The most distinctive feature of this site is a phenylalanine on a target helix, an aromatic side chain that the binder covers with greasy residues of its own. The target is a YbjN domain-containing protein from Chlamydiales, and the binder is a small three-helix protein. Nothing here was measured in a laboratory: the structures and the effects of every mutation are computed, and whether any of these designs really binds is unknown.

Target sequence: MNFIHLDNDSIFNVLKEQELNPLIEKDSGLVYILIETDDKGTPDTQSPLFFVIRNDNTLLQLISYLPFSLKPHLKEEIARLLHLLNKDLDLPGFGMDEEQGLIFYRSVIPCLESQIAATLLKVYISTIQLVCESFTHAIGLVSSGSLTVQSLQNEKMKHMNDENKSPPLTT

Starting binder: NLLAIRLFWLFIEAYHIALKAALTGDEEKVREAVERVVELAKEEFSDEDARELVERTVRRHLEIYSR

Backbone model:
């Protein structure tokens, strides 16, 4: 199992080797990549995914901001949506900053001995790319008032449901 | 917004299938998972353009786990 030392140069080099086209944000020095946040492939829907090294090189924070602002009257509806999404996400999760009006996807990975397995990092990056691309449009519709959480639940697709038989609450 | 609602629930299921396969470390299981989700998408959507979009999206996203 290959391990990556938790520093900016090591993270950047692994991202470059994986052809993820890493960049460095000039003012902060943070490493980031661009991910799509809309499955339609529109160029204006790319968002940065930042790699933030914290806590004396023992925490790796992955954070991407969605391209929406919270409307004050819809903040509780968005919070409900993000809660329902996070309940189903094994590598959560979405969050919101009500004060700044931001919606994000954020994961924090404990990195024992200031290192992370390359395969674990790849799973987190791939998962963030998938969930952001898969759910940004629906989050955008709820954040604009065009879709409600209730309408999502009312139309839950019946044929997608029975493979496990356990309700989520029994785990 | 019926299409968006149905895509939302399809992507919930696609996410679970893809992550389980990716955690095995077996690229063949990831490819099998992709094909299962593609078949679900084809059964779910009657509109050809929606099926094509979802198939393209599912293949792109789930195959990223195999790289």
């Amino acid at each position: 199992m290959n391990f990556i030392h938790l520093d900016n140069d090591s993270i950047f080099n692994v991202l470059k080797e994986q052809e993820l086209n890493p960049l460095i944000e000039k003012d902060s020095g943070l490493v980031y990549i661009l991910i799509e946040t809309d499955d339609k492939g529109t160029p204006d829907t790319q968002s940065p995914l930042f790699f933030v090294i914290r806590n004396d090189n023992t925490l790796l924070q992955l954070i991407s901001y969605l391209p929406f602002s919270l409307k004050p009257h819809l903040k509780e509806e968005i919070a409900r949506l993000l809660h329902l999404l996070n309940k189903d996400l094994d590598l959560p999760g979405f969050g919101m900053d009500e004060e700044q009006g931001l919606i994000f996807y954020r994961s924090v990975i404990p990195c024992l001995e200031s290192q992370i397995a390359a395969t674990l990092l790849k799973v987190y990056i791939s998962t963030i790319q998938l969930v952001c691309e898969s759910f940004t449009h629906a989050i955008g519709l709820v954040s604009s008032g065009s879709l409600t959480v209730q309408s999502l639940q009312n139309e839950k697709m019946k044929h997608m449901n029975d493979e496990n038989k356990s309700p989520p609450l029994t785990t | 917004n019926l299409l968006a609602i149905r895509l939302f629930w399809l992507f919930i299921e696609a996410y679970h299938i893809a992550l389980k396969a990716a955690l095995t470390g077996d690229e063949e299981k990831v490819r099998e998972a992709v094909e299962r989700v593609v078949e679900l998408a084809k059964e779910e959507f009657s509109d050809e353009d929606a099926r094509e979009l979802v198939e393209r999206t599912v293949r792109r996203h789930l195959e990223i786990y195999s790289r």

The phenylalanine is the target's Phe135. In the starting model, Phe8, Phe11 and Ile12 of the binder's first helix lay against it. Further along that helix, Trp9 met the target's Leu152 and Lys156, while Tyr15 and Leu19 reached the loop around Leu91. The binder's third helix sat over the target's Ser126 to Glu133 helix, with Arg60 paired to Glu133. This starting design was the first template, the design each mutation was made on and compared with.

## Step 1: Ile12Trp

The Ile12Trp variant was predicted to bind the target worse than the template, which stayed in place. Ile12, on helix 1, had rested against the target's Asp88 and Phe135. The model could not place Trp12 with confidence. Tryptophan is greasy too, so the likely problem was its bulk.

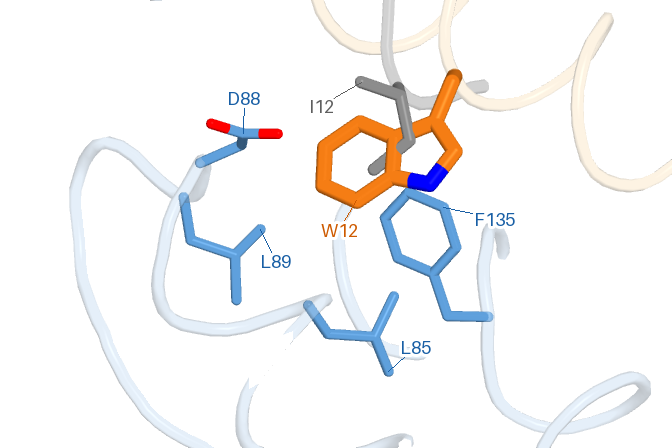
Close-up of Ile12Trp, with the old side chain in gray, the new one in orange and the target's Leu85, Asp88, Leu89 and Phe135 in blue. Only one of the repeated predictions is pictured each time, with dashes for its possible hydrogen bonds; only those that persist from model to model count as bonds in the text.

## Step 2: Ile12Lys

Mutation: Ile12Lys. Predicted binding call: weakened relative to the template, which was kept. The isoleucine's contacts with the target's Asp88 and Phe135 gave way to a lysine with no reliable placement. An acidic neighbor might seem to invite a positive charge, but lysine probably gave up too much greasy contact beside Phe135.

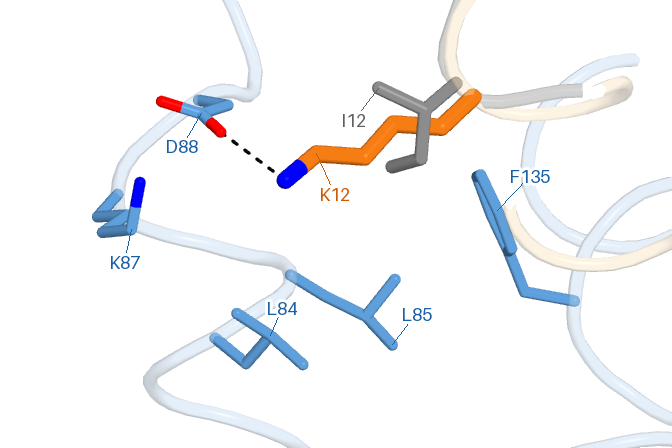
Close-up of Ile12Lys, with the target's Leu84, Leu85, Lys87, Asp88 and Phe135.

## Step 3: Ile12Asn

Entry for the Ile12Asn variant of this binder. Predicted verdict: a severely impaired binder, so the template did not change. Asparagine replaced the same contacts with Asp88 and Phe135, and its own position was uncertain. It is small and polar, and so presumably a poor substitute for isoleucine against an aromatic ring.

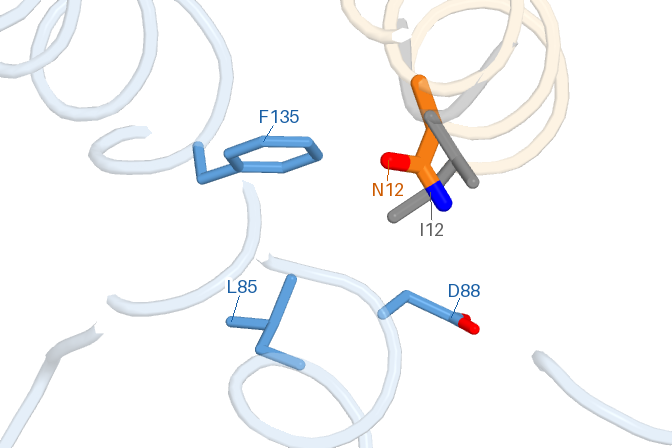
Close-up of Ile12Asn, the variant laid onto the earlier design's pose, with the target's Leu85, Asp88 and Phe135.

## Step 4: Glu44Phe

Glu44Phe was a predicted loss for binding, and a plain one; the template stood. Glu44, on helix 2, had hydrogen-bonded to the target's His159. Phe44 had no dependable pose, and its side chain cannot form an ordinary hydrogen bond of that kind, which may account for the loss.

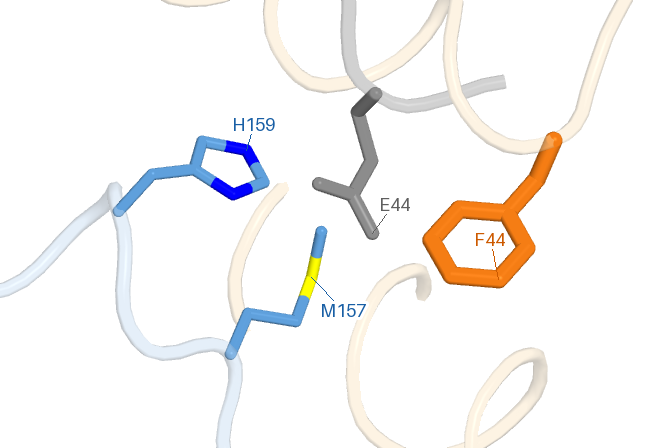
Close-up of Glu44Phe, the variant laid onto the earlier design's pose, with the target's Met157 and His159.

## Step 5: Leu53Met

The Leu53Met variant was predicted to bind about as well as the template, with no gain and no loss, and was not carried forward. Leu53, on helix 3, had no lasting contact with the target, and Met53 only grazed the target's Asp39. Elsewhere, the backbone hydrogen bond from Arg67 to Lys122 disappeared. Swapping one greasy side chain for another of similar size probably changed little here.

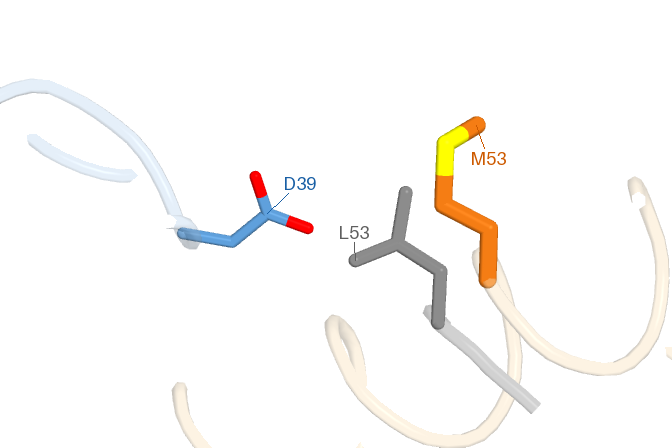
Close-up of Leu53Met, with the target's Asp39.

## Step 6: Trp9Asp/Glu44Tyr

Mutation: Trp9Asp/Glu44Tyr. Predicted binding call: greatly weakened relative to the template, which remained. On helix 1, Trp9 had lain against the target's Leu152 and Lys156 while its side chain hydrogen-bonded to the backbone of Leu152. On helix 2, Glu44 had bonded to His159. Neither replacement was placed with confidence. Aspartate is small and charged, so it could hardly replace the broad indole, but the pair does not show how the damage was shared.

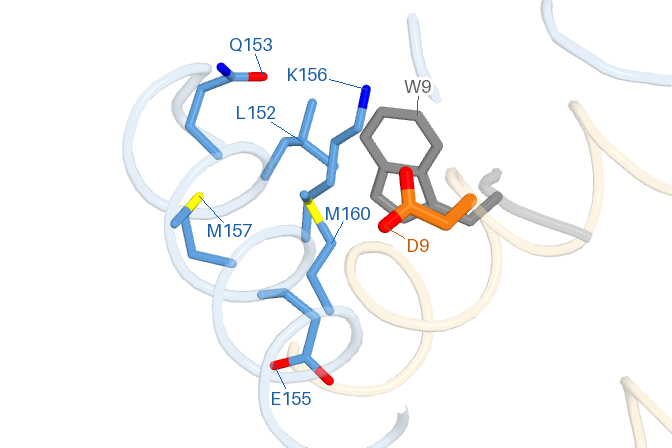
Close-up of Trp9Asp, with the target's Leu152, Gln153, Glu155, Lys156, Met157 and Met160.

## Step 7: Trp9Ile

Entry for the Trp9Ile variant of this binder. Predicted verdict: an impaired binder, and the template was retained. This mutation tested position 9 alone. Isoleucine is greasy, yet it had no trustworthy pose where Trp9 had met Leu152 and Lys156. It is smaller than tryptophan and its side chain cannot hydrogen-bond, so greasiness alone was apparently not enough.

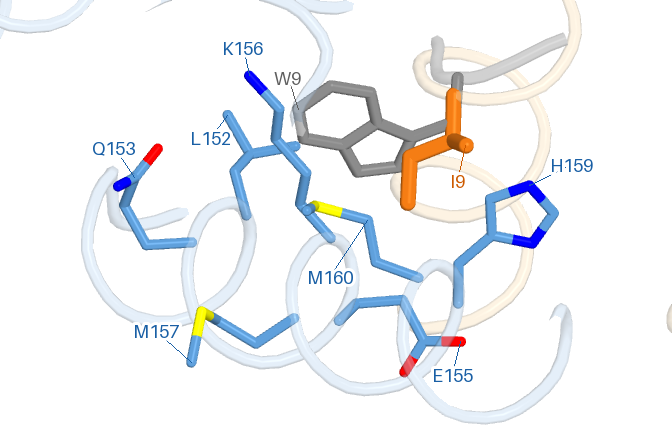
Close-up of Trp9Ile, with the target's Leu152, Gln153, Glu155, Lys156, Met157, His159 and Met160.

## Step 8: Leu62Val

Leu62Val was predicted to be binding-neutral, and the template carried on unchanged. Residue 62, on helix 3, had no lasting contact with the target either before or after. Nearby, Ile64 gained a contact with the target's Gln129. A modest trim away from the interface would be expected to matter little.

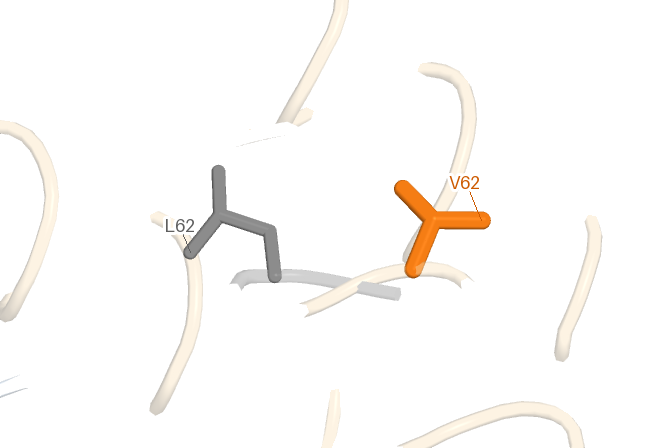
Close-up of Leu62Val, the old binder laid onto the new pose, with no target residue close enough to be drawn.

## Step 9: Leu53Glu

The Leu53Glu variant was predicted to bind the target far better than the template, and it became the new template. Leu53 had made no lasting contact from helix 3. Glu53 came near the target's Asp39, which carries the same negative charge. That proximity should be unfavorable if anything, so the contacts do not explain the gain.

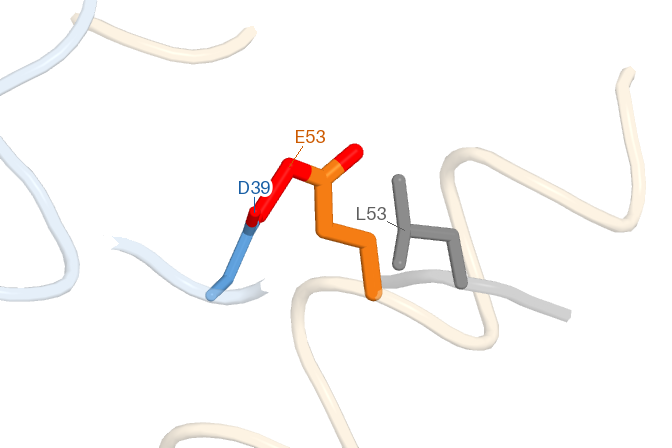
Close-up of Leu53Glu, with the target's Asp39.

## Step 10: Phe11Asn/Thr57Arg

Mutation: Phe11Asn/Thr57Arg. Predicted binding call: weakened relative to the template, which still carried Glu53 and was kept. Asn11, on helix 1, held on to the target's Ser134 and Phe135 and added a side-chain hydrogen bond to the backbone of Ser134. On helix 3, Thr57 had made only slight contacts; Arg57 formed salt bridges with Asp38 and Asp39 but also sat near the positive Lys40. The loss of an aromatic ring beside Phe135 may have outweighed these additions, though the pair cannot prove it.

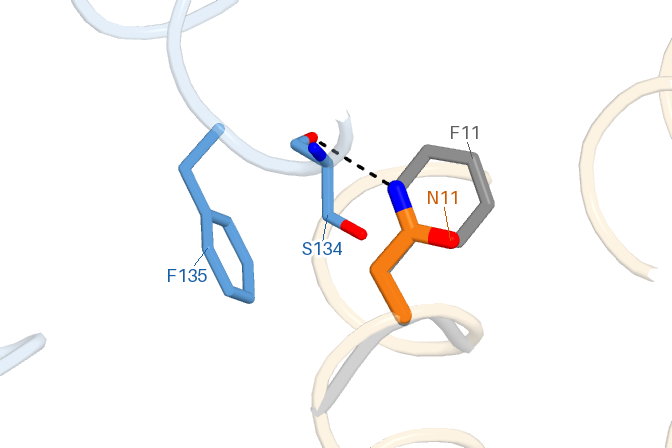
Close-up of Phe11Asn, with the target's Ser134 and Phe135.

## Step 11: Asp47Ser

Entry for the Asp47Ser variant of this binder. Predicted verdict: an impaired binder, leaving the template as it was. Residue 47 lies in a loop and had no lasting contact with the target in either form. Arg60 gained a contact with the target's Asp39, while Leu2 lost one with Glu155. These small shifts do not clearly explain the result.

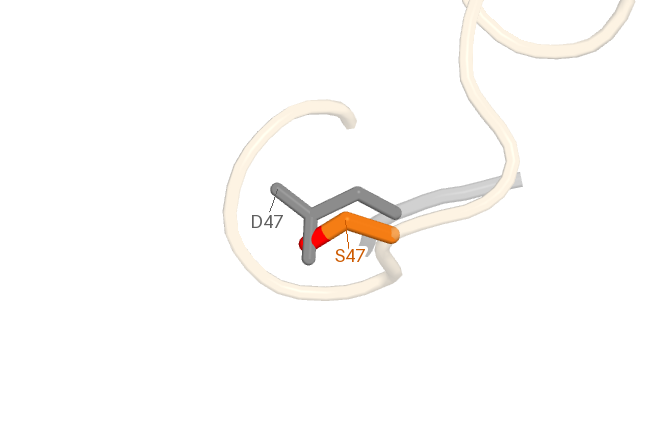
Close-up of Asp47Ser, with no target residue close enough to be drawn.

## Step 12: Val58Leu/Arg60Phe

Val58Leu/Arg60Phe was a large predicted loss for binding, and the template held. Both residues are on helix 3. Val58 had only brushed the target's Leu130, and Leu58 made no lasting contact. Arg60 had formed a salt bridge with Glu133, whereas Phe60 lay against Asp39. Trp9 also lost its contact with Leu84. Phenylalanine cannot pair with an acid as arginine does, a likely part of the cost, but Val58Leu was not tested separately.

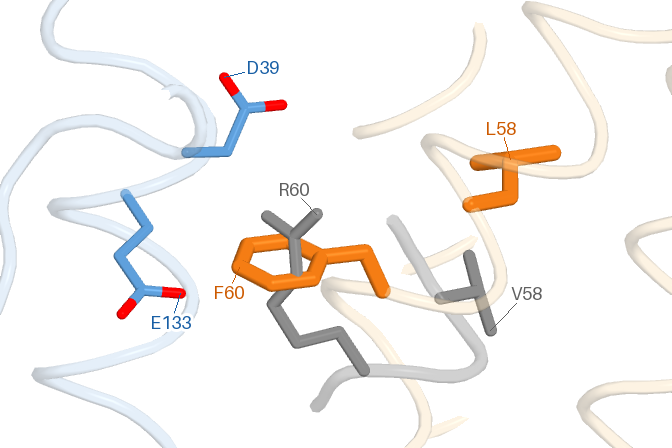
Close-up of Arg60Phe and Val58Leu, the old binder laid onto the new pose, with the target's Asp39 and Glu133.

## Step 13: Leu19Met/Leu40Phe

The Leu19Met/Leu40Phe variant was predicted to bind the target far worse than the template, which was not replaced. Met19, on helix 1, kept Leu19's contact with the target's Leu91 and added one with Thr127. Residue 40, on helix 2, had no lasting contact before or after. The interface contacts therefore do not account for the drop, and neither mutation can be singled out.

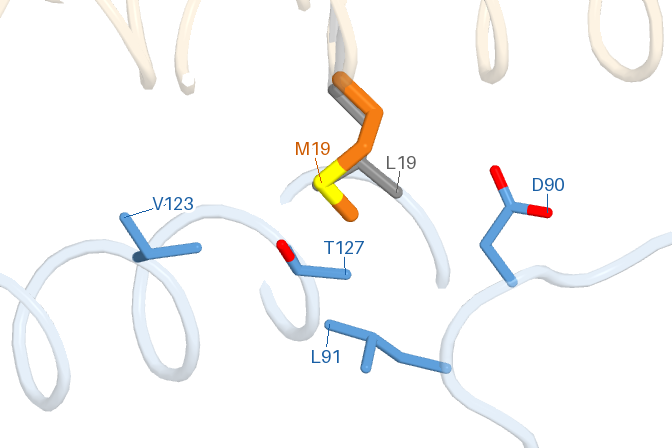
Close-up of Leu19Met, with the target's Asp90, Leu91, Val123 and Thr127.

## Step 14: His61Phe

Mutation: His61Phe. Predicted binding call: weakened relative to the template, which stayed. From helix 3, the side chain of His61 had hydrogen-bonded to the backbone of the target's Gln129 and Leu130, and it had also touched Glu133. Phe61 kept only the contact with Leu130, while the backbone of Ile64 gained a hydrogen bond to Ser126. Losing the polar contacts of His61 probably cost more than the added greasiness returned.

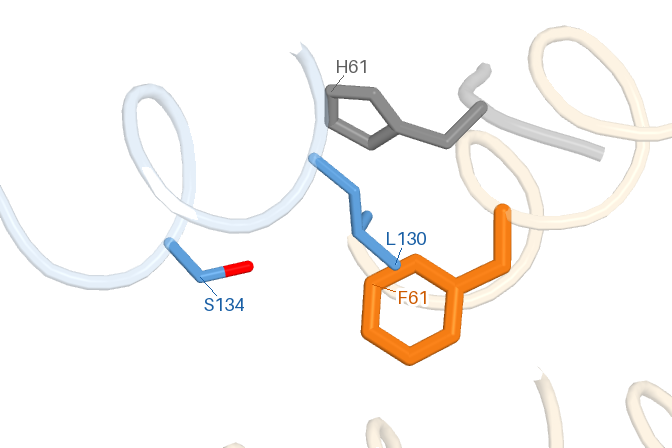
Close-up of His61Phe, the old binder laid onto the new pose, with the target's Leu130 and Ser134.

## Step 15: Thr57Ile

Entry for the Thr57Ile variant of this binder. Predicted verdict: an equivalent binder, so the template was left alone. Thr57, on helix 3, had made only light contacts around the target's Asp39, Leu130, Glu133 and Ser134; Ile57 kept just a faint one with Asp39. Arg60 gained a contact with Asp39, and Leu23 lost one with Val123. With so little at stake at position 57, a neutral result is plausible.

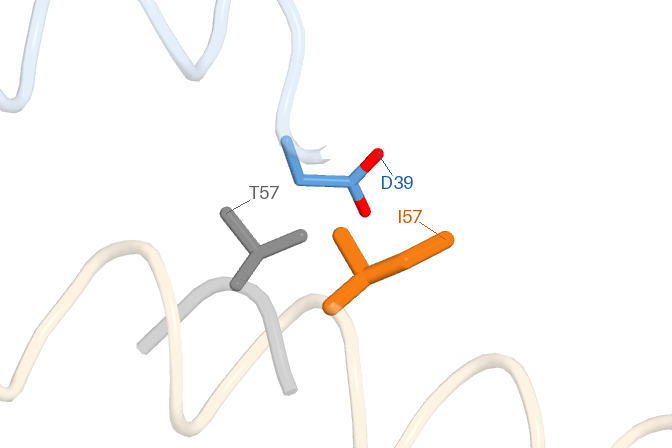
Close-up of Thr57Ile, the old binder laid onto the new pose, with the target's Asp39.

## Step 16: Ala4Leu

Ala4Leu was a large predicted loss for binding, and the template remained. Ala4, near the start of helix 1, had lightly touched the target's His137 and Leu141. Leu4 made a firmer contact with Leu141, yet the prediction fell sharply. The larger side chain may have crowded a tight spot, although the contacts do not show this.

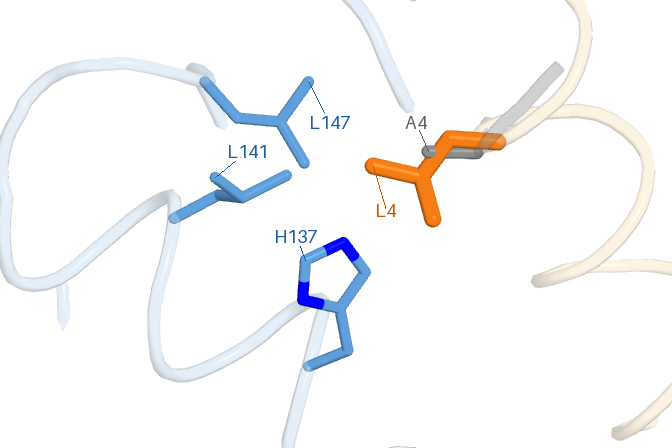
Close-up of Ala4Leu, with the target's His137, Leu141 and Leu147.

## Step 17: Phe11Val

The Phe11Val variant was predicted to bind the target far worse than the template, which was kept. This mutation tested position 11 alone. Phe11 had covered the target's Ser134 and Phe135 from helix 1, and Val11 could not be placed reliably. Valine is greasy but small and not aromatic, so it probably left Phe135 poorly covered.

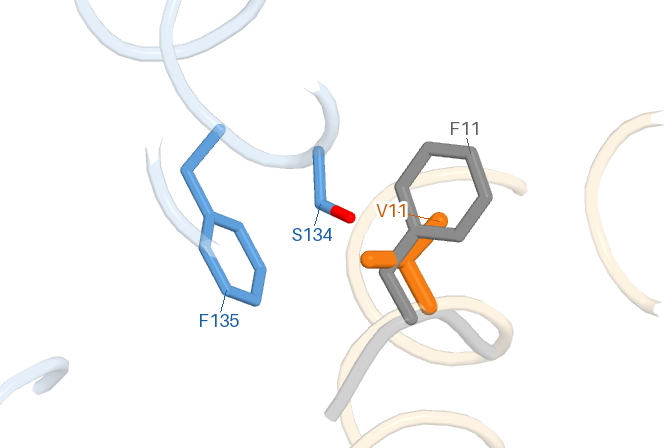
Close-up of Phe11Val, with the target's Ser134 and Phe135.

## Step 18: Leu19Lys/Glu43Tyr

Mutation: Leu19Lys/Glu43Tyr. Predicted binding call: greatly weakened relative to the template, which stood. Leu19, on helix 1, had lain against the target's Leu91, and Glu43, on helix 2, had made no lasting contact. Neither new side chain had a confident position. A charged lysine is a poor match for Leu91, which may have contributed, but the two mutations were not separated.

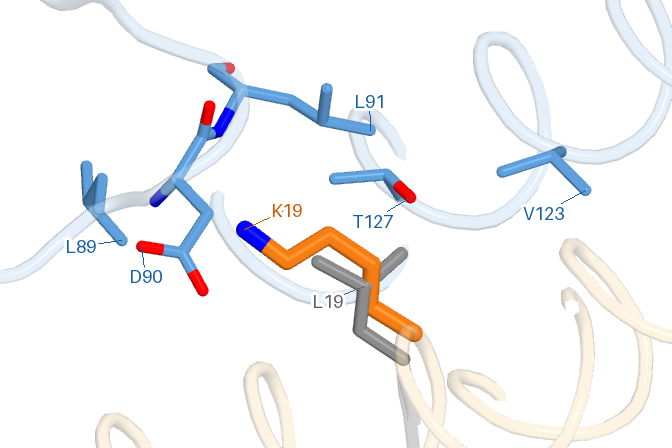
Close-up of Leu19Lys, the variant laid onto the earlier design's pose, with the target's Leu89, Asp90, Leu91, Val123 and Thr127.

## Step 19: Ala18Leu/His61Phe

Entry for the Ala18Leu/His61Phe variant of this binder. Predicted verdict: a greatly improved binder, which replaced the template. Ala18, on helix 1, had only skimmed the target's Leu130; Leu18 settled against it. Phe61, on helix 3, now touched Ser126 and Thr127 as well as Leu130. Thr57 gained a hydrogen bond to Glu133, while Glu44 lost its bond to His159. His61Phe alone had been a predicted loss on this same template, so Ala18Leu made the difference in its company, perhaps by helping to build a greasy patch around Leu130. Ala18Leu was never tried alone.

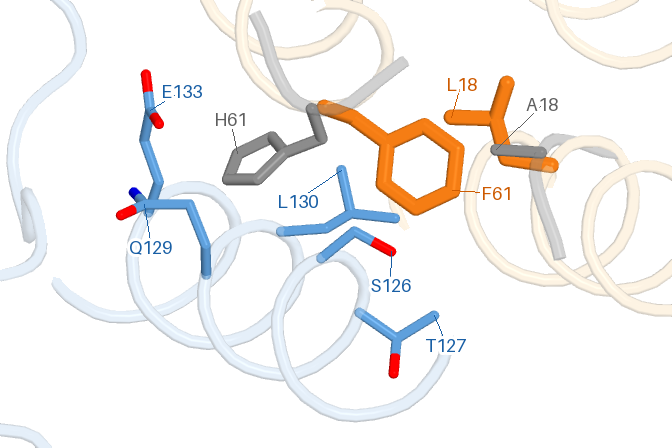
Close-up of His61Phe and Ala18Leu, with the target's Ser126, Thr127, Gln129, Leu130 and Glu133.

The best design overall was thus the starting binder with Leu53Glu, Ala18Leu and His61Phe, predicted to bind far better than the start.

Final binder: NLLAIRLFWLFIEAYHILLKAALTGDEEKVREAVERVVELAKEEFSDEDAREEVERTVRRFLEIYSR

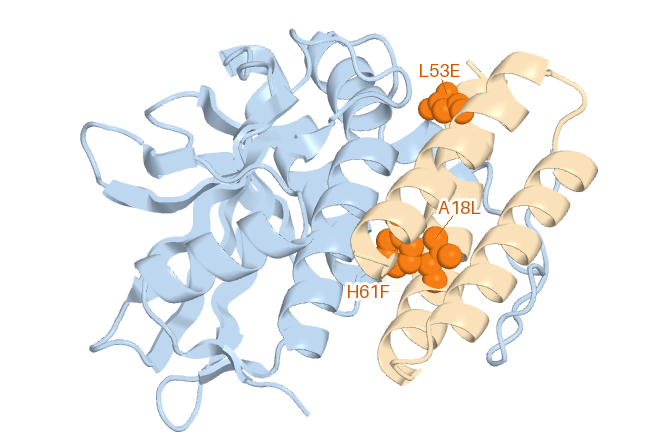
The whole final complex, with the target in pale blue, the binder in pale orange and the side chains that differ from the start shown as orange spheres.

## What this target wants from a binder

The predictions favor a greasy first helix laid over the target's Phe135. Position 11 wants an aromatic side chain: valine failed alone, and asparagine failed alongside another mutation. Position 12 wants a mid-sized greasy residue such as isoleucine, since tryptophan, lysine and asparagine all lost. Position 9 favors tryptophan, which offers both a broad surface and a hydrogen bond at Leu152; isoleucine was not enough. Leucine at 19 looks worth keeping against Leu91, though both alternatives were tested only in pairs. Position 4 is best left as alanine.

Around the target's Leu130, the predictions favor leucine at 18 and phenylalanine at 61 together; phenylalanine at 61 without that leucine was a loss. Arginine at 60 suits the acidic Glu133, and replacing it is risky, with the caveat that its only test included a second mutation. Glutamate at 53 was strongly favored for reasons the contacts do not reveal, while position 57 tolerated isoleucine. Glutamate at 44 was better than phenylalanine, yet its bond to His159 was absent from the best design, so that contact does not seem essential.

What to avoid is polar or undersized side chains facing Phe135, and oversized ones where the fit is close. Nor should a new contact be taken as proof of progress: Leu4 gained one and was still predicted to be much worse.